Mutating a nanobody against Gemella endonuclease III

The target was endonuclease III from Gemella: MTGLTNKKLNEKAKKVSKYLDRVFPNVECELNFSNNLELIIAVLLSAQCKDEYVNRATVGLFEKYKTIDDYADAKVNDIEKLIKSLGLYKAKSKNIVGMANMLRDVYDYKIPQTREELIKLPGVGRKTANVVLSVGFGIPAIAVDTHVERVTKLMGLVDMNATPLEVEKKLMEIFPMKDWGKIHHQLIHLGRYKLPARGEKDTDPELERLLIE

The starting nanobody, numbered sequentially along its chain, was: EVQLVESGGGVVQPGGSLRLSCAASGFTFSDYTMYWYRQAAGIERELIASISPLGTTAYVKSVKGRFTISRDNSENTMYLQMNSLRAEDTGLYYCAKNRRFGYSYNPFSGDGNLYWGQGTLVTVSS

Co-folded model of the target and the binder:
Amino acid sequence: MTGLTNKKLNEKAKKVSKYLDRVFPNVECELNFSNNLELIIAVLLSAQCKDEYVNRATVGLFEKYKTIDDYADAKVNDIEKLIKSLGLYKAKSKNIVGMANMLRDVYDYKIPQTREELIKLPGVGRKTANVVLSVGFGIPAIAVDTHVERVTKLMGLVDMNATPLEVEKKLMEIFPMKDWGKIHHQLIHLGRYKLPARGEKDTDPELERLLIE
Amino acid sequence: EVQLVESGGGVVQPGGSLRLSCAASGFTFSDYTMYWYRQAAGIERELIASISPLGTTAYVKSVKGRFTISRDNSENTMYLQMNSLRAEDTGLYYCAKNRRFGYSYNPFSGDGNLYWGQGTLVTVSS
Repeated sequence: MTGLTNKKLNEKAKKVSKYLDRVFPNVECELNFSNNLELIIAVLLSAQCKDEYVNRATVGLFEKYKTIDDYADAKVNDIEKLIKSLGLYKAKSKNIVGMANMLRDVYDYKIPQTREELIKLPGVGRKTANVVLSVGFGIPAIAVDTHVERVTKLMGLVDMNATPLEVEKKLMEIFPMKDWGKIHHQLIHLGRYKLPARGEKDTDPELERLLIE
Repeated sequence: EVQLVESGGGVVQPGGSLRLSCAASGFTFSDYTMYWYRQAAGIERELIASISPLGTTAYVKSVKGRFTISRDNSENTMYLQMNSLRAEDTGLYYCAKNRRFGYSYNPFSGDGNLYWGQGTLVTVSS
């Protein structure tokens, strides 16, 4: 639980943002994509999977399948062969084809631009929807994955018992809207490269101070 | 060449209204989320509203309920209807577009990862 007032919490968020701007100045989405269809597929594939492995699998996938119709008409087993290296590849393949069918049949070949409609797509939860909104459409949003949840709790920005939704809402209160997409990627990088759940941490005096304040 | 031209700024009394326009050219306007930023003297630019290609809006808390962003894709124009104006709304108002899809970090918001208009001045004074 944080004992900080909203004023003190906003002040800490500014220090965290300044730190992240210094150590991760140019973060972007690490998934490879050329359009929003490729983006939502890549994000769907990234569930429980490193972006590096997704990027290798999507080379062949995106070469063979170009349009919503290509995916909607695909045999699930043909998709499976191309993404077999990824965890949950059978479920992911079914979700890709199902998502493409919904985009064609329900959404008139347009990827929805609201969270509420995106989560209706097979395999798309709130985290995936927020990534698509932010990265694909530039709509201000903060995706909360296990890295974001863990490091924001470690830094005392959110309550230790907060749900992912409560984390999302708190981060939206304490960071300026212009920074929500950036902060999401910076927090992921913080959790991946400086404060991993397992293995050696790569801290520095400023980060150590932020962790105990 | 991407061009964004703001207009509609002026002097207004507290409680008044203004409607800003942003005329866009040099890109497929209907494909991009568009933004209004504002900058008061001595502080960095603040994102205050966004509107997606299909009309999904977002607002900062300080303007929500008072400002309405809209777009006309057939005229390549975005608007900001500002009602119930307050002294703290005084500043330069900028139309912006991301250089690429999604967000992009830039410590200086003016020229790295966004395309900007020249701004239109809004002054709220009694």

All structures and binding changes described here were predicted by computation, and none was observed experimentally.

1. Mutation of binder Tyr35 to Phe greatly reduced predicted binding. In the starting design, which served as the template, this CDR1 tyrosine hydrogen-bonded to the backbone of target Gly138. Phenylalanine keeps the ring but lacks the hydroxyl, so that bond was probably important. The variant could not be placed reliably on the target, however, and its contacts remained uncertain.

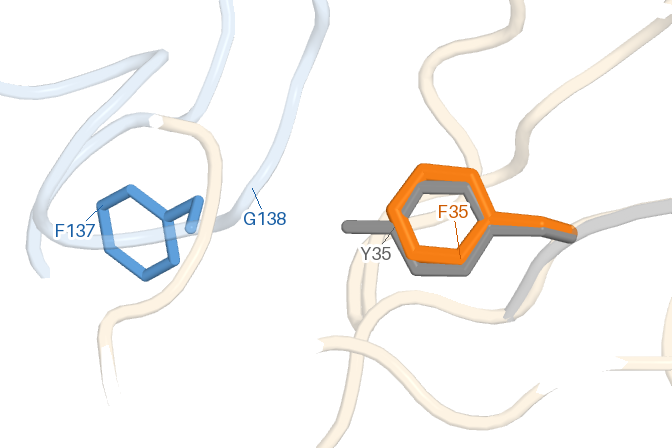
Binder Tyr35 to Phe, overlaid on the template's pose near target Phe137 and Gly138, with the old side chain gray, the new one orange and target residues blue. The close-ups each come from a single predicted structure, whose polar contacts are dashed; the text counts only contacts that most of the models share.

2. Binder Pro53 to Leu, in CDR2, was strongly disfavored by the calculation. The proline had rested against target Gln113, whereas the variant had no dependable binding orientation. Leucine is larger and does not restrain the backbone as proline does, so it may have disturbed the shape of the loop. The starting design remained the template.

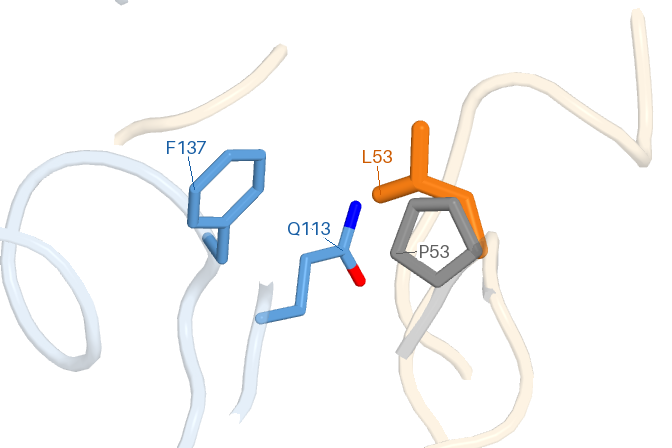
Binder Pro53 to Leu, beside target Gln113 and Phe137.

3. Binder Tyr103 to Glu and Asn106 to Ser, made together in CDR3, improved predicted binding. The tyrosine had packed against target Gly181, Lys182 and His185, hydrogen-bonding to that histidine and to the Val27 backbone. Afterward the binder sat differently, and Glu103 had no persistent partner. Position 106 had none before or after. These contacts did not explain the gain, and neither mutation could be credited alone. Both entered the template.

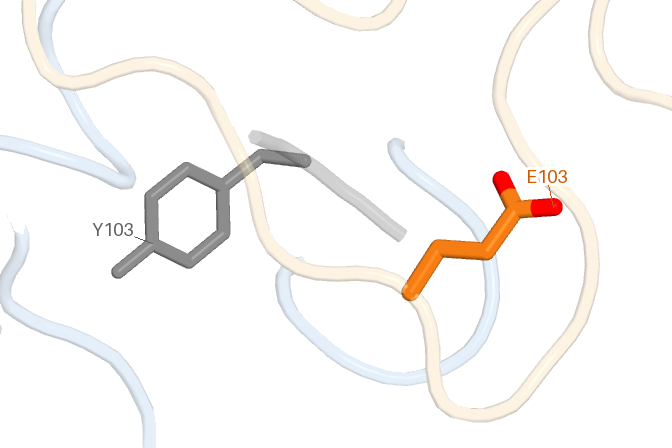
Binder Tyr103 to Glu, with the old binder overlaid on the new pose and no target residue near enough to draw.

4. Binder Ser104 to Arg was predicted to be beneficial and was carried forward. The serine had made no lasting contact. Arginine formed a salt bridge with target Glu28, hydrogen-bonded to the backbone of Cys29 and Leu31, and lay against Phe33. Its long, positively charged side chain, rich in hydrogen-bond donors, appeared well matched to this patch. The binder also shifted: its Thr56 met target Ile139, its Glu103 met target Asn35, and its Tyr105 formed a backbone-to-backbone hydrogen bond with target Val135, while its Pro53 left target Gln113.

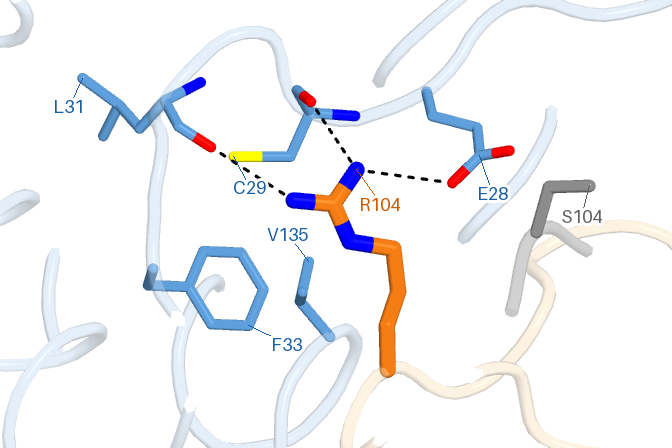
Binder Ser104 to Arg among target Glu28, Cys29, Leu31, Phe33 and Val135, with the old binder overlaid on the new pose.

5. With the mutation Phe108 to Tyr, the binder outperformed the template in silico and replaced it. The ring kept its packing against target Pro25, Asn26 and Lys182, and the residue gained hydrogen bonds to the target backbone from Phe24 through Val27. The added hydroxyl probably engaged backbone groups beside a site that already suited an aromatic ring.

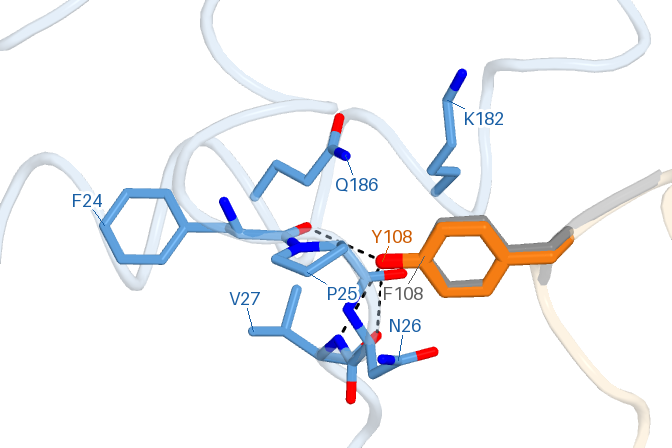
Binder Phe108 to Tyr, with target Phe24 through Val27, Lys182 and Gln186.

6. Binder Tyr59 to Asn, in CDR2, was predicted to be highly deleterious and was not kept. Either residue only grazed target Met177, but the neighboring binder Ala58 lost its packing against target Pro140. The direct contacts offered little explanation. The tyrosine ring may have supported the local structure that positioned its neighbor.

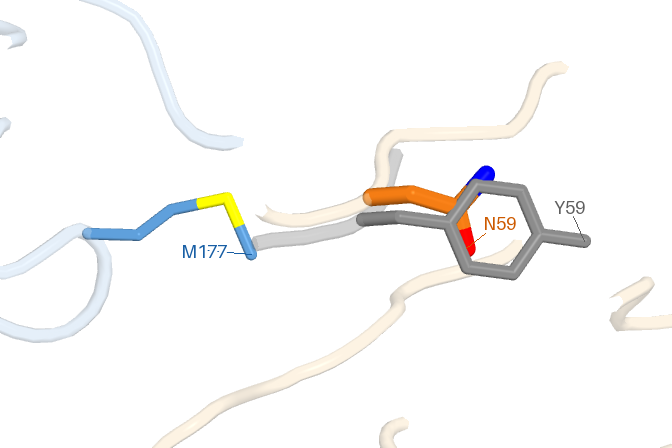
Binder Tyr59 to Asn, near target Met177.

7. Changing binder Leu54 to Phe sharply reduced predicted binding, so the template stood. Like leucine, phenylalanine packed against target Lys110 and Gln113 and hydrogen-bonded through its backbone to the latter. Elsewhere, binder Tyr108 lost its bond to the backbone of target Phe24. So small a difference did not readily account for the penalty, although the bulkier, rigid ring may have fitted less well.

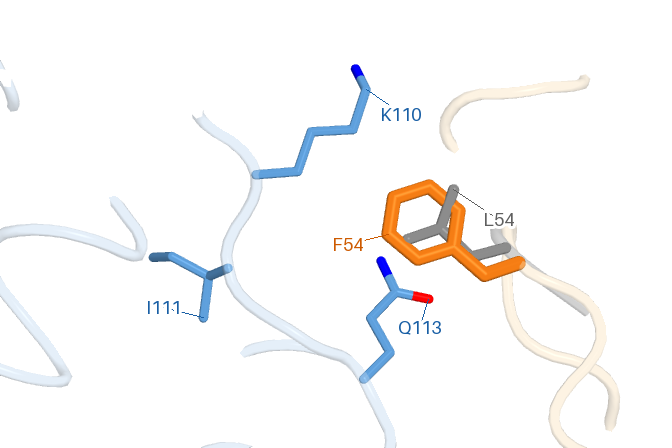
Binder Leu54 to Phe, with target Lys110, Ile111 and Gln113.

8. The paired binder mutations Glu103 to Arg and Tyr105 to Asn were heavily disfavored by the calculation. In the template, Glu103 now lay against target Asn35 and Asn36, hydrogen-bonding to the side chain and backbone of Asn36. Binder Tyr105 covered target Val135 through Gly138 and retained its backbone bond to Val135. In the variant's altered pose, the arginine instead bonded to target Ser34 and the asparagine touched target Glu28. Binder Arg104 also parted from target Phe33, and binder Pro107 from target Glu28 and Lys182. Much of CDR3 seemed to have been unseated, but the effects of the two mutations could not be separated. Neither was retained.

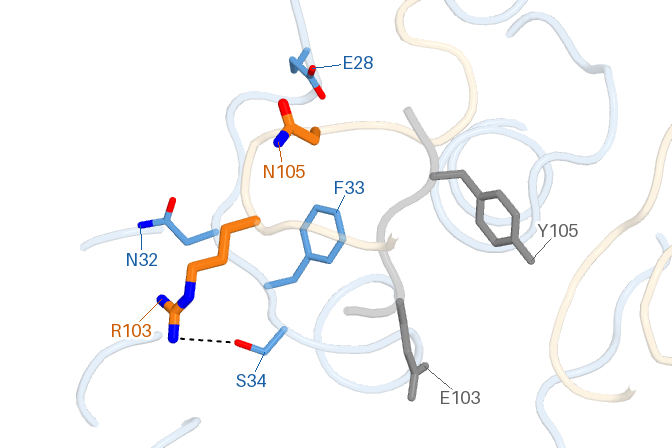
Binder Glu103 to Arg and Tyr105 to Asn near target Glu28, Asn32, Phe33 and Ser34, with the old binder overlaid on the new pose.

9. A binder carrying Leu54 to Ser and Glu103 to Tyr underperformed badly in silico and was dropped. Serine added a hydrogen bond to target Gln113 but no longer reached Lys110. Tyrosine gave up the contacts with target Asn35 and Asn36 and merely brushed Val135. As the binder moved, its Arg104 lost the bond to target Cys29, and its Tyr105 lost the bond to target Val135 and the packing against Gly136. Either mutation, or both, could have been responsible.

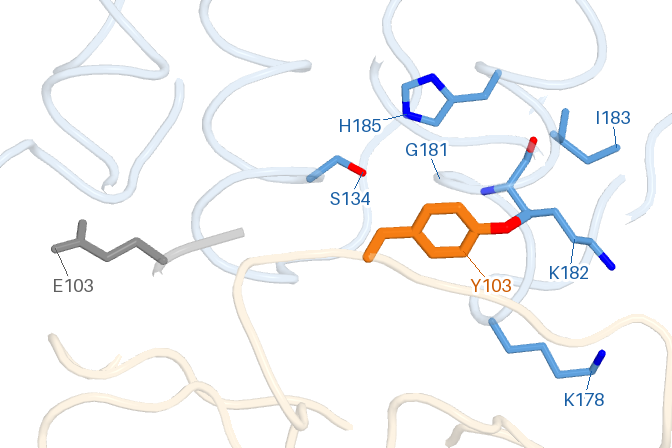
Binder Glu103 to Tyr near target Ser134, Lys178, Gly181 through Ile183 and His185, with the old binder overlaid on the new pose.

10. Binder Tyr105 to His reduced predicted binding by a wide margin, leaving the template as it was. Histidine made no sustained contact where tyrosine had spanned target Val135 through Gly138. Binder Glu103, Arg104 and Pro107 also lost contacts with target Asn35, Leu31 and His185, respectively. The smaller, more polar ring apparently could not hold the loop against this glycine-rich surface.

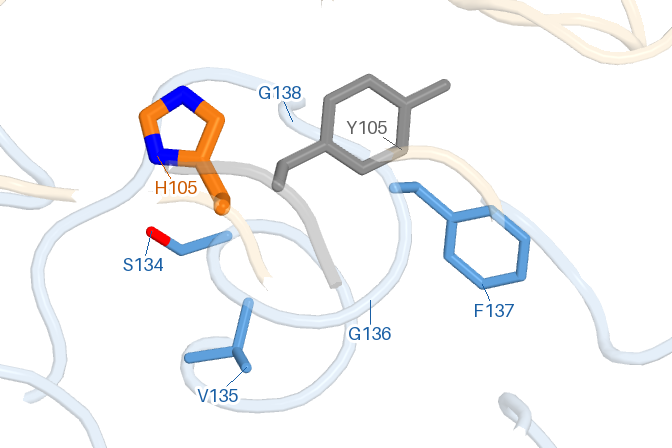
Binder Tyr105 to His, alongside target Ser134 through Gly138.

11. Binder Pro107 to Asn was predicted to be strongly deleterious and was discarded. Proline had nestled among target Glu28, Gly181, Lys182 and His185, whereas asparagine only skimmed target Val27, Lys182 and His185. The adjacent binder Tyr108 lost its bonds to target Phe24 and Pro25 and its packing on Pro25, while gaining contact with target Pro140 and Lys178. Proline probably both filled its own site and oriented the next residue.

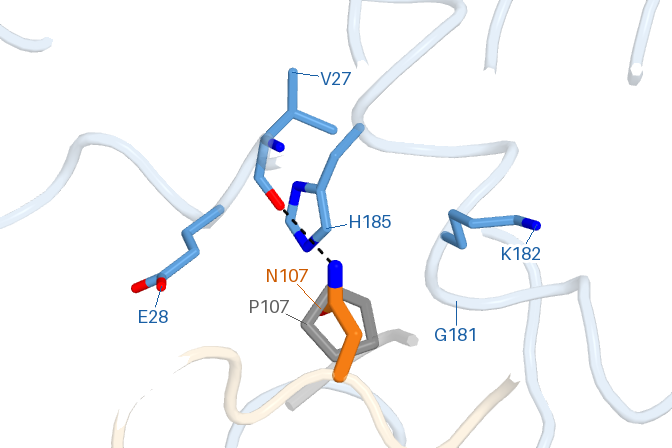
Binder Pro107 to Asn, among target Val27, Glu28, Gly181, Lys182 and His185.

12. Binder Thr56 to Leu, in CDR2, was markedly disfavored by the calculation, and threonine stayed. It had hydrogen-bonded to the backbone of target Gln113 and packed against Thr114. Leucine touched both residues but had no hydroxyl to make the bond. Binder Leu54 and Arg104 also lost their hydrogen bonds to target Gln113 and Cys29, respectively, and binder Ala58 left target Pro140. The small polar side chain thus seemed to help seat the wider interface.

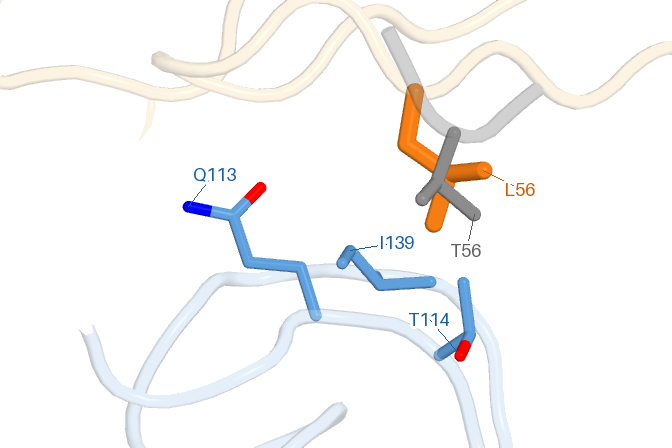
Binder Thr56 to Leu, with target Gln113, Thr114 and Ile139.

13. Binder Thr56 to Phe underperformed the template in silico, though less severely than the leucine variant, and was not adopted. The ring likewise packed against target Gln113 and Thr114 without the hydrogen bond, but contacts elsewhere survived, which may explain the smaller penalty. Both steps suggested that hydrophobic bulk was a poor exchange for the hydroxyl.

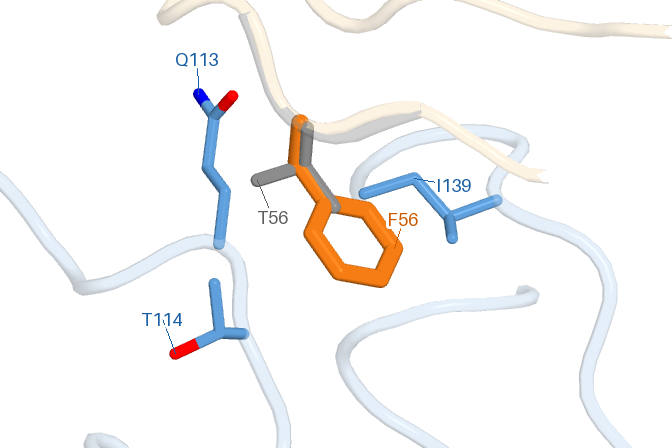
Binder Thr56 to Phe, with target Gln113, Thr114 and Ile139.

14. On mutation of binder Arg104 to His, predicted binding was greatly reduced, so arginine remained. Histidine still lay against target Phe33 but made neither the salt bridge to Glu28 nor the bonds to the Cys29 and Leu31 backbone. Binder Tyr105 lost packing against target Gly136 and Phe137, as did binder Pro107 against target Lys182. Shorter and mostly uncharged, histidine presumably could not reproduce the polar network.

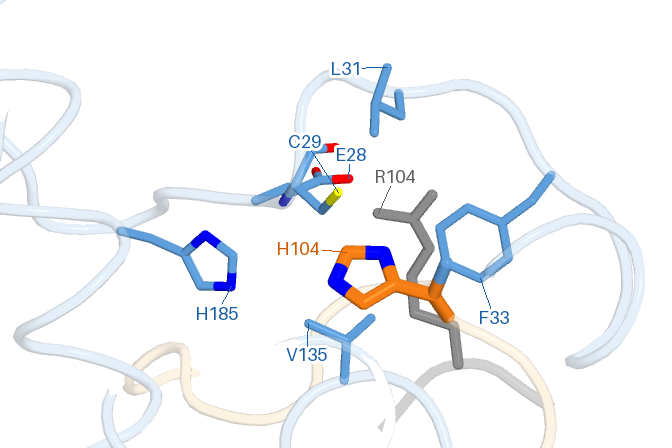
Binder Arg104 to His, with target Glu28, Cys29, Leu31, Phe33, Val135 and His185.

15. Binder Arg104 to Tyr was strongly disfavored by the calculation and was set aside. Of the arginine's contacts, only the packing against target Phe33 persisted, and binder Tyr108 lost its bonds to the backbone of target Phe24, Pro25 and Asn26. Together with the preceding step, this implied that the value of arginine lay largely in its charge and hydrogen bonding.

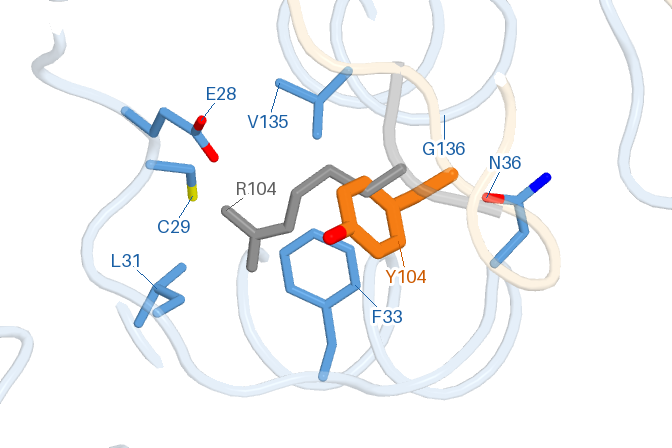
Binder Arg104 to Tyr, among target residues including Glu28, Cys29, Leu31 and Phe33.

16. Binder Tyr105 to Met was predicted to be severely deleterious and did not enter the template. Methionine found no stable contact, forfeiting the packing along target Val135 through Gly138 and the backbone bond to Val135. Binder Glu103, Pro107 and Tyr108 lost contacts with target Asn35, Lys182 and Phe24, respectively. Since neither histidine nor this flexible hydrophobic chain could stand in for tyrosine, its broad ring probably helped hold the backbone in position to bond.

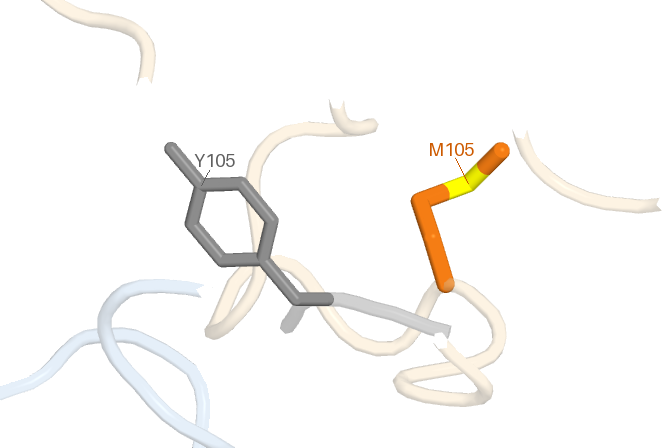
Binder Tyr105 to Met, with the old binder overlaid on the new pose and no target residue near enough to draw.

The best design overall was the template established in step 5, carrying Tyr103 to Glu, Ser104 to Arg, Asn106 to Ser and Phe108 to Tyr. Its predicted binding was greatly improved over that of the starting nanobody, and its interface was modelled with confidence.

Its sequence was: EVQLVESGGGVVQPGGSLRLSCAASGFTFSDYTMYWYRQAAGIERELIASISPLGTTAYVKSVKGRFTISRDNSENTMYLQMNSLRAEDTGLYYCAKNRRFGERYSPYSGDGNLYWGQGTLVTVSS

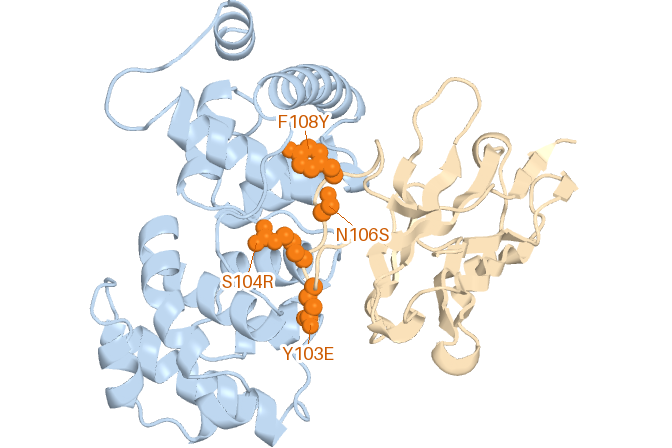
The whole final complex, with the target pale blue, the binder pale orange and side chains that differ from the start shown as orange spheres.

Against this target, the predictions favored a binder that combined close packing with hydrogen bonds to exposed target backbone. In CDR3, that meant a long, cationic arginine at 104 for target Glu28, Cys29 and Leu31, and a tyrosine at 105 lying along target Val135 through Gly138. It also meant a compact, rigid proline at 107 against target Gly181, Lys182 and His185, and a hydroxyl-bearing ring at 108 for target Phe24 through Val27. Binder Glu103 supplied polar contacts to target Asn36, although neither it nor binder Ser106 was tested alone.

Outside CDR3, the calculation preferred hydroxyls at binder Tyr35 and Thr56, for the backbone of target Gly138 and Gln113, and an aliphatic leucine at 54 beside target Lys110. Binder Thr33, Ser52 and Ala58 also contacted the target, and framework Tyr37, Leu47 and Val60 covered the patch formed by target Met177 and Lys178, but these positions were never varied.

The predictions argued against removing those hydroxyls, adding bulk at binder positions 53, 54 or 56, exchanging the binder's Arg104 for a ring, or replacing its Tyr105 or Pro107 with more flexible residues. They also counseled care with residues such as binder Tyr59, whose replacement was costly in the calculation even though it scarcely reached the target.